Student: The target is a phage head closure protein from Eubacteriales, with this sequence: MWDEVIELGNYIETIVHGEVIQTLEWTTIFANKKSVRQSEFYEARNLGLKPELVFEVHSFEFNNNEKIRFPIGVNGKEYDIIRAYDKGEKTELTVTSFTGGEV

The starting design is a 72-residue minibinder: SERRRRLMEAGRRYFREQGARFDRLAADYEEAVESGASEREIRVLGRVLARLLRQMVRSLANFARALEEFDQ

Co-folded model of the target and the binder:
Amino acid sequence: MWDEVIELGNYIETIVHGEVIQTLEWTTIFANKKSVRQSEFYEARNLGLKPELVFEVHSFEFNNNEKIRFPIGVNGKEYDIIRAYDKGEKTELTVTSFTGGEV
Amino acid sequence: SERRRRLMEAGRRYFREQGARFDRLAADYEEAVESGASEREIRVLGRVLARLLRQMVRSLANFARALEEFDQ
Repeated sequence: MWDEVIELGNYIETIVHGEVIQTLEWTTIFANKKSVRQSEFYEARNLGLKPELVFEVHSFEFNNNEKIRFPIGVNGKEYDIIRAYDKGEKTELTVTSFTGGEV
Repeated sequence: SERRRRLMEAGRRYFREQGARFDRLAADYEEAVESGASEREIRVLGRVLARLLRQMVRSLANFARALEEFDQ
């Protein structure tokens, strides 16, 4: 029921003091929050990933974004998008907060 | 009806935001050229603009498809 609000994150290039840097840009969208299917969970675990949630979004709003923040805002939890499953008008995004590089 | 309303609300917001991004980047590009910025800086701005435009084309096509699904 499209009642969740999440942020999709992209790294974009910007110019700061004459230098090219990457910054993370957030876009707020509506989504459906879903649980990870059992088969998807085990498949991701075999790759060393820990899927936590699935967010279903309108496909037109998804442009190979790398991150999700939920809840929204600076105090929200950041997730990496580890799978995007295109279902036509909708896309399912499987996310994890554990990337193995976190300290 | 509710689904149609939500889709249009999302589309209007999304494309407004993308339009604003284009306006800002286009202004940066024009200012860089006018002020004599380095070729490297102008090329970066051009790449960012091109990427945004390609993303908008994809989003427009998908939005049009979503509208068609309501018409069956």

How does it sit on the target?

Tutor: The structures and binding outcomes here are all computed, and none is measured. The binder presents two helices, with its Leu7, Ala10, Tyr14, Phe15, Asn62 and Phe63 gathered around target Phe60. Its Tyr14, Arg58 and Ser59 hydrogen-bond to target Asn63 in the adjoining loop. Along the target's strands, binder Arg21 and Arg47 form salt bridges with Glu25 and Glu13, respectively.

Student: What does p.Glu41Leu do, in the binder's second helix?

Tutor: It lowers predicted affinity. Glu41 rests against target Ile15, which might seem a good partner for leucine, but the mutant cannot be placed reliably. Perhaps the position is exposed enough to prefer a polar side chain.

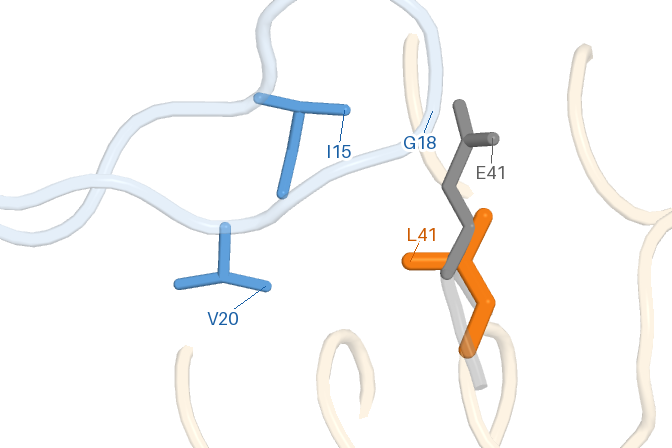
The p.Glu41Leu site, with the old side chain in gray, the new one in orange, and target Ile15, Gly18 and Val20 in blue. Only one of the repeated predictions is pictured each time, with dashes for its possible hydrogen bonds; the text counts only contacts that most of the models share.

Student: And p.Ser59Met, further along that helix?

Tutor: That mutant is far less likely to bind, by the model. Binder Ser59 hydrogen-bonds to the target's Phe60 backbone and to Asn63, and with methionine no dependable binding arrangement emerges. A longer side chain without a hydroxyl probably suits this polar spot badly.

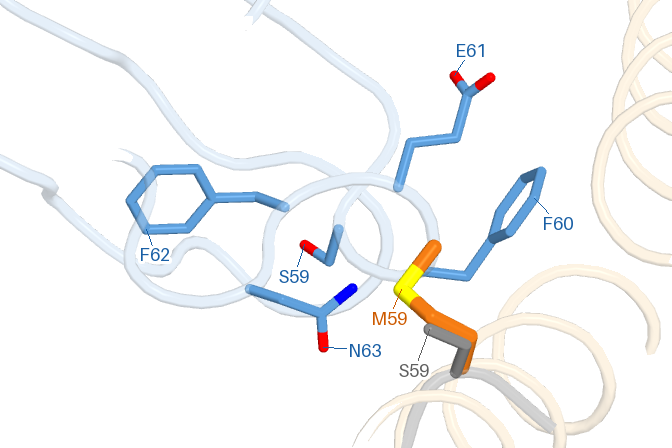
The p.Ser59Met mutant laid onto the earlier design's pose, beside target Ser59 through Asn63.

Student: How about p.Glu17Gln, in the first helix?

Tutor: It gives a better predicted binder and becomes the running best. Glu17 only grazes target Thr27, whereas Gln17 hydrogen-bonds to the backbone of target Thr28. An amide can donate a hydrogen bond as well as accept one, which may suit this strand better than a carboxylate does.

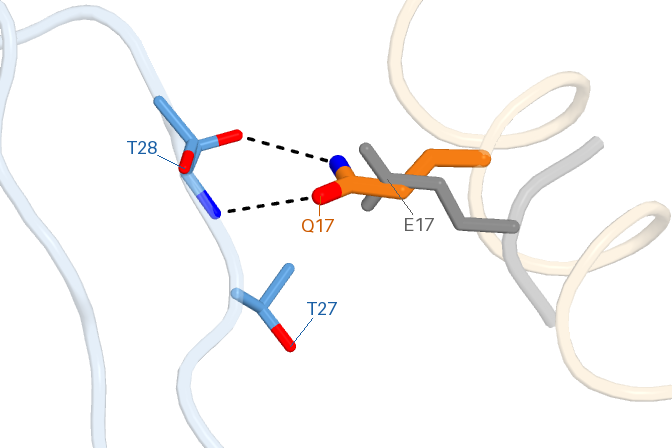
The p.Glu17Gln substitution beside target Thr27 and Thr28.

Student: With Gln17 kept, what comes of p.Gln18Phe next door?

Tutor: Predicted affinity is lower. Gln18 brushes target Thr27, while phenylalanine finds no lasting contact, and binder Arg21 loses a hydrogen bond to the backbone of target Trp26. The ring seems to unsettle its neighborhood without adding useful packing.

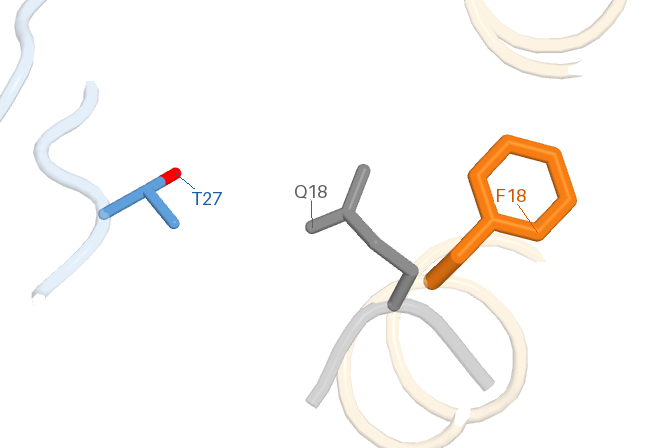
The p.Gln18Phe substitution with target Thr27.

Student: What about p.Phe15Tyr, also in the first helix?

Tutor: It is computed to be strongly unfavorable. Binder Phe15 lies against target Phe60, but the mutant sits differently on the target, and Tyr15 has no consistent partner there. The added hydroxyl may be hard to accommodate in a nonpolar cluster.

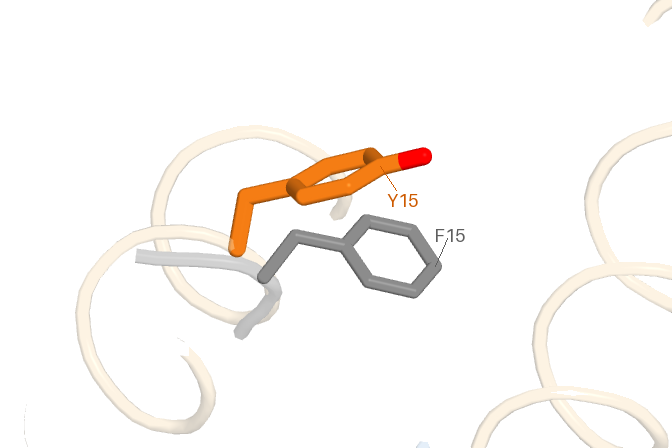
The p.Phe15Tyr site, with the old binder laid onto the new pose and no target residue near enough to draw.

Student: How does p.Ala10Arg fare, earlier in that helix?

Tutor: Predicted affinity falls sharply. Ala10 nestles against target Phe60. Arginine instead reaches target Phe30 and His58 and forms a salt bridge with Asp3, while binder Arg40 gains a hydrogen bond to the target's Gly18 backbone. However, binder Arg6 leaves target Trp2, and Arg21 loses its hydrogen bonds to target Trp26 and Thr27. The new contacts apparently cannot make up for disturbing the close fit that a small residue allows.

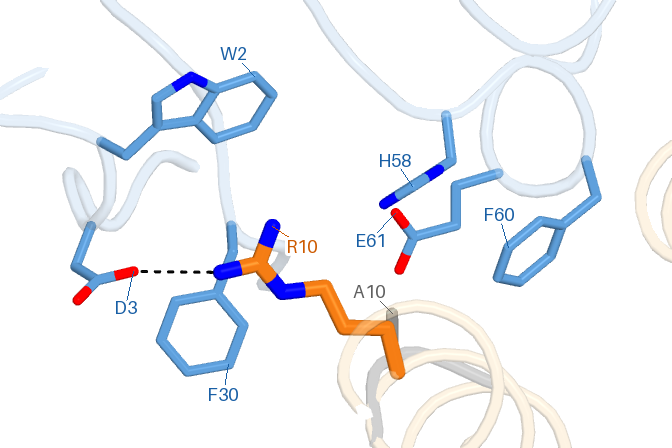
The p.Ala10Arg substitution among target Trp2, Asp3, Phe30, His58, Phe60 and Glu61.

Student: Back at binder position 18, what happens with p.Gln18Tyr?

Tutor: This is a much poorer predicted binder. Glutamine's light touch on target Thr27 gives way to a complex too uncertain to interpret. Both aromatic replacements do badly, suggesting that a bulky ring is unwelcome, though the contacts don't explain why tyrosine costs more.

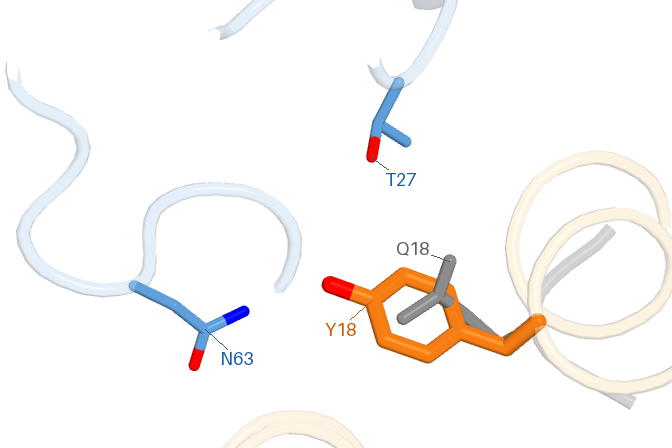
The p.Gln18Tyr substitution with target Thr27 and Asn63.

Student: And p.Arg47Lys, in the second helix?

Tutor: By the model, it is less likely to bind. Arg47 forms a salt bridge with target Glu13, while lysine holds no stable contact despite having the same charge. Arginine's longer reach and broad guanidinium group probably matter here.

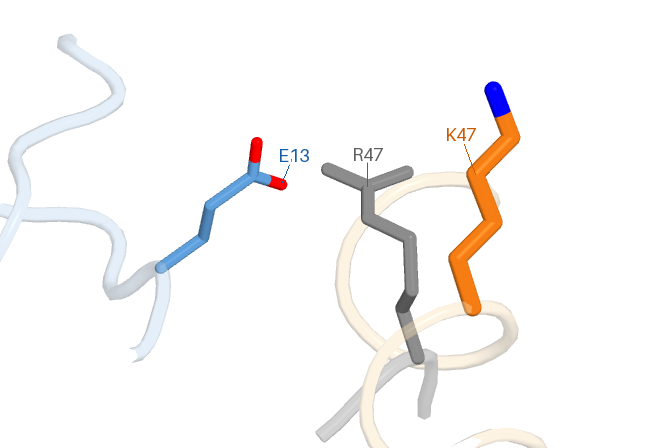
The p.Arg47Lys substitution with target Glu13.

Student: What is the effect of p.Ala10Asn?

Tutor: Predicted affinity is much lower. Alanine fits against target Phe60, but the asparagine mutant has no trustworthy placement. As with arginine, the side chain may simply be too large for the space.

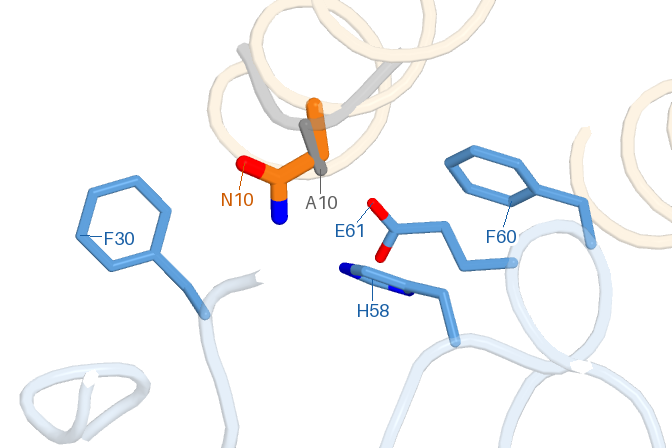
The p.Ala10Asn substitution with target Phe30, His58, Phe60 and Glu61.

Student: What about the pair p.Glu41Met/p.Ala66Glu, toward opposite ends of the second helix?

Tutor: Together they are computed to be highly unfavorable. In the running best, Glu41 touches target Ile15 and Ala66 touches target Glu89; how the mutant would dock is unclear. Glu66 might repel Glu89, and methionine might share leucine's difficulty at position 41, but their effects cannot be separated.

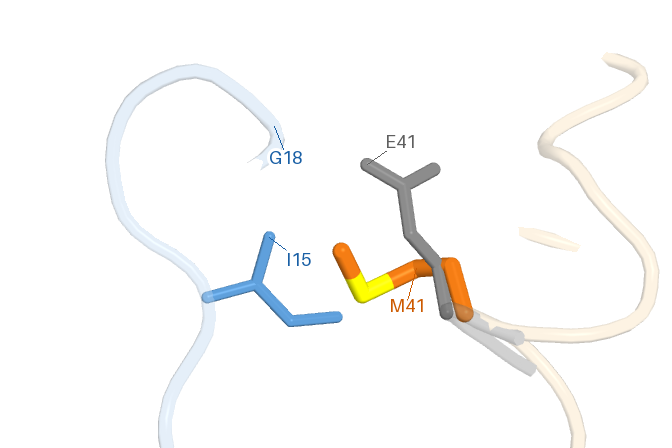
The p.Glu41Met substitution near target Ile15 and Gly18, with the mutant laid onto the earlier design's pose.

Student: And the pair p.Gln55Asn/p.Asn62Lys, in the same helix?

Tutor: Predicted affinity is far higher, so both join Gln17 in the running best. Each position keeps its partner: Asn55 lies against target Asn63, and Lys62 against target Phe60. Elsewhere, binder Ala10 now meets target His58, and binder Ser59 adds packing against Phe60. A shorter amide may let the helix settle closer, and lysine's long hydrocarbon stem may cover the ring well, but neither substitution can take the credit alone.

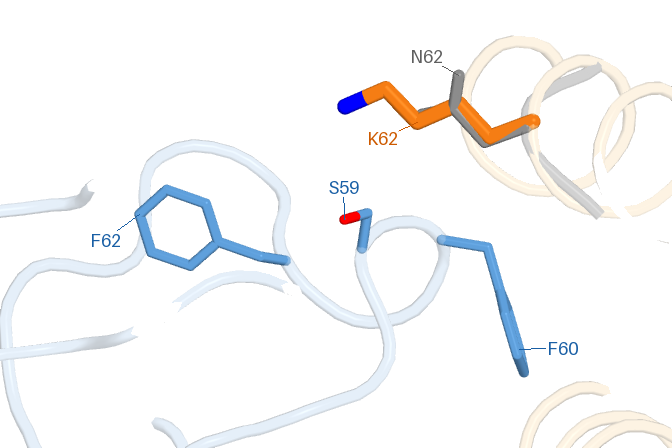
The p.Asn62Lys substitution with target Ser59, Phe60 and Phe62.

Student: On that background, what does p.Leu7Pro do in the first helix?

Tutor: It makes a poorer predicted binder. Leu7 spans target His58, Phe60 and Glu89, of which proline keeps only His58. Binder Ala10 also loses His58 and Phe60, although Lys62 picks up target Ser59. Proline offers less reach and lacks the backbone NH used in helical hydrogen bonding, so both lost packing and local distortion are plausible causes.

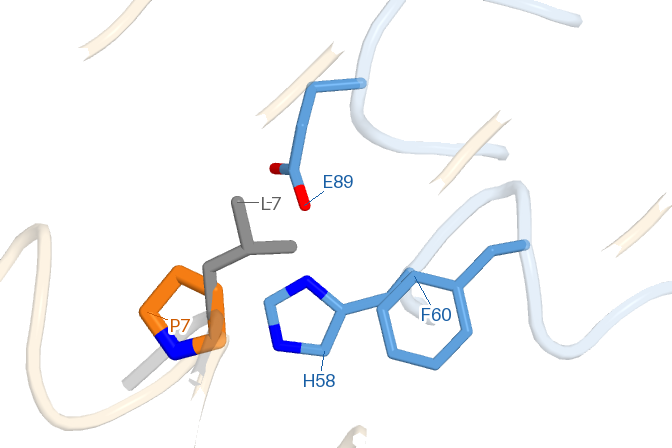
The p.Leu7Pro substitution with target His58, Phe60 and Glu89.

Student: How does p.Tyr14Lys turn out, two helical turns along?

Tutor: The model makes it much less likely to bind. Tyr14 contacts target Thr27, Phe60 and Glu61 and hydrogen-bonds to Asn63. Lysine retains all but Thr27 and even adds a hydrogen bond to the Glu61 backbone, while binder Lys62 gains target Ser59. Yet binder Ala10 loses target His58, Phe15 loses target Phe60, and Gln17 loses its bond to the target's Thr28 backbone. The aromatic ring therefore seems to help seat its neighbors.

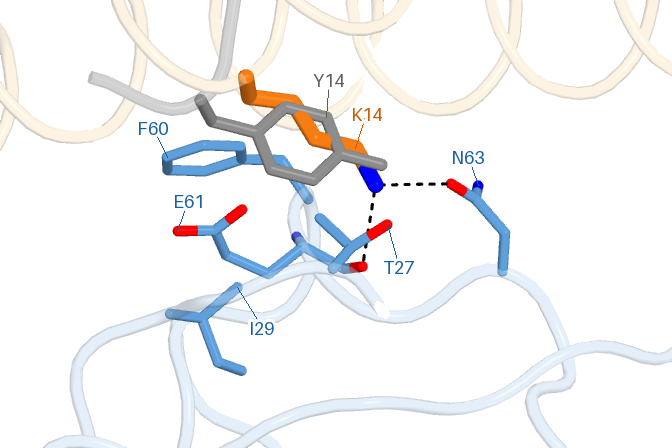
The p.Tyr14Lys substitution among target Thr27, Ile29, Phe60, Glu61 and Asn63.

Student: And p.Arg13Leu, right beside it?

Tutor: This is computed to be favorable, and Leu13 is carried into the running best. In the starting design, Arg13 bonds to the target's Thr28 backbone and pairs with Glu61, but by this stage it only leans on target Phe30. Leucine lies along target Thr28, Ile29 and Phe30, a largely nonpolar stretch of strand that probably prefers a compact hydrophobic partner. Binder Arg6 and Gln17 also gain packing with target Met1 and Thr27, respectively. Binder Arg3 no longer sits near the like-charged target Lys90, though Ala10 loses target His58 and Glu69 approaches the like-charged target Glu89.

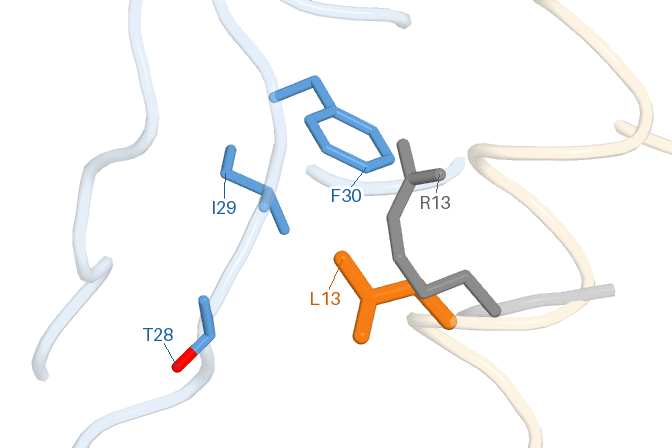
The p.Arg13Leu substitution with target Thr28, Ile29 and Phe30.

Student: With Leu13 in place, what about p.Ala10Ser?

Tutor: Predicted affinity is essentially unchanged, so alanine stays. Serine preserves the contact with target Phe60 and adds a hydrogen bond to His58. Binder Arg40 gains target Val20, but binder Arg6 and Ser59 lose their packing against target Met1 and Phe60, respectively. Serine appears small enough to fit where asparagine and arginine do not, with no net benefit.

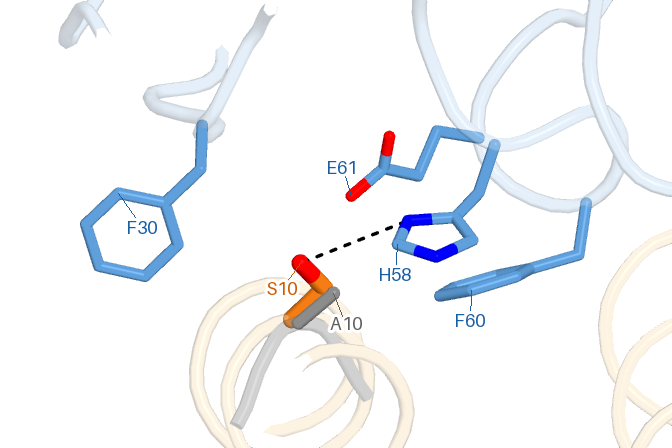
The p.Ala10Ser substitution with target Phe30, His58, Phe60 and Glu61.

Student: What happens with p.Arg40Lys/p.Ser59Asp, in the second helix?

Tutor: The result is a far poorer predicted binder, with no reliable docking. Arg40 only skims target Gly18, Glu19 and Val20, whereas binder Ser59 hydrogen-bonds to target Asn63 and the Phe60 backbone. Putting a charge in that close-fitting spot is the likelier problem, especially as methionine also does badly there, but Lys40 may contribute.

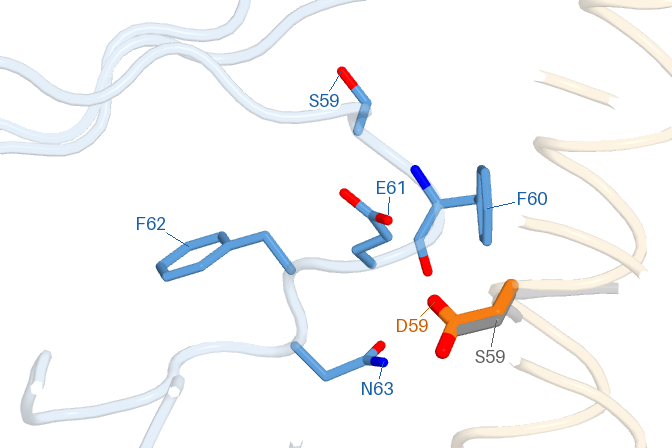
The p.Ser59Asp substitution beside target Ser59 through Asn63, with the mutant laid onto the earlier design's pose.

Student: Which design is best overall?

Tutor: The one carrying p.Arg13Leu/p.Glu17Gln/p.Gln55Asn/p.Asn62Lys. Its predicted affinity is far higher than the starting design's, and its interface is modelled with confidence.

Its sequence is: SERRRRLMEAGRLYFRQQGARFDRLAADYEEAVESGASEREIRVLGRVLARLLRNMVRSLAKFARALEEFDQ

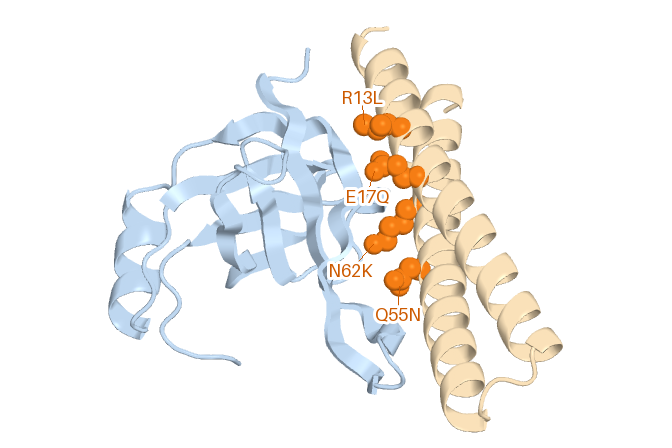
The whole final complex, with the target in pale blue, the binder in pale orange, and side chains that differ from the start as orange spheres.

Student: So what does this target want from a binder?

Tutor: The predictions favor a close, mostly nonpolar enclosure for target Phe60, built from binder Leu7, the rings of Tyr14, Phe15 and Phe63, and a small residue, alanine or serine, at position 10. Beside it, they favor a small polar serine at binder position 59, bonding to the target's Phe60 backbone and Asn63. Binder Asn55 and Lys62 are favored as a pair.

Along the target's strands, they favor hydrophobic Leu13 against target Thr28 to Phe30, a neutral amide at binder position 17 for the Thr28 backbone, and Arg47 for target Glu13. Binder Arg21 also holds target Glu25, Trp26 and Thr27, though no substitution tests it.

They argue against larger side chains at binder positions 10 and 59, aromatic rings at 18, proline at 7, lysine at 14 or 47, a hydroxyl on Phe15 and, more tentatively, hydrophobic replacements for Glu41. A new hydrogen bond or salt bridge can still come with lower predicted affinity when neighboring contacts are lost.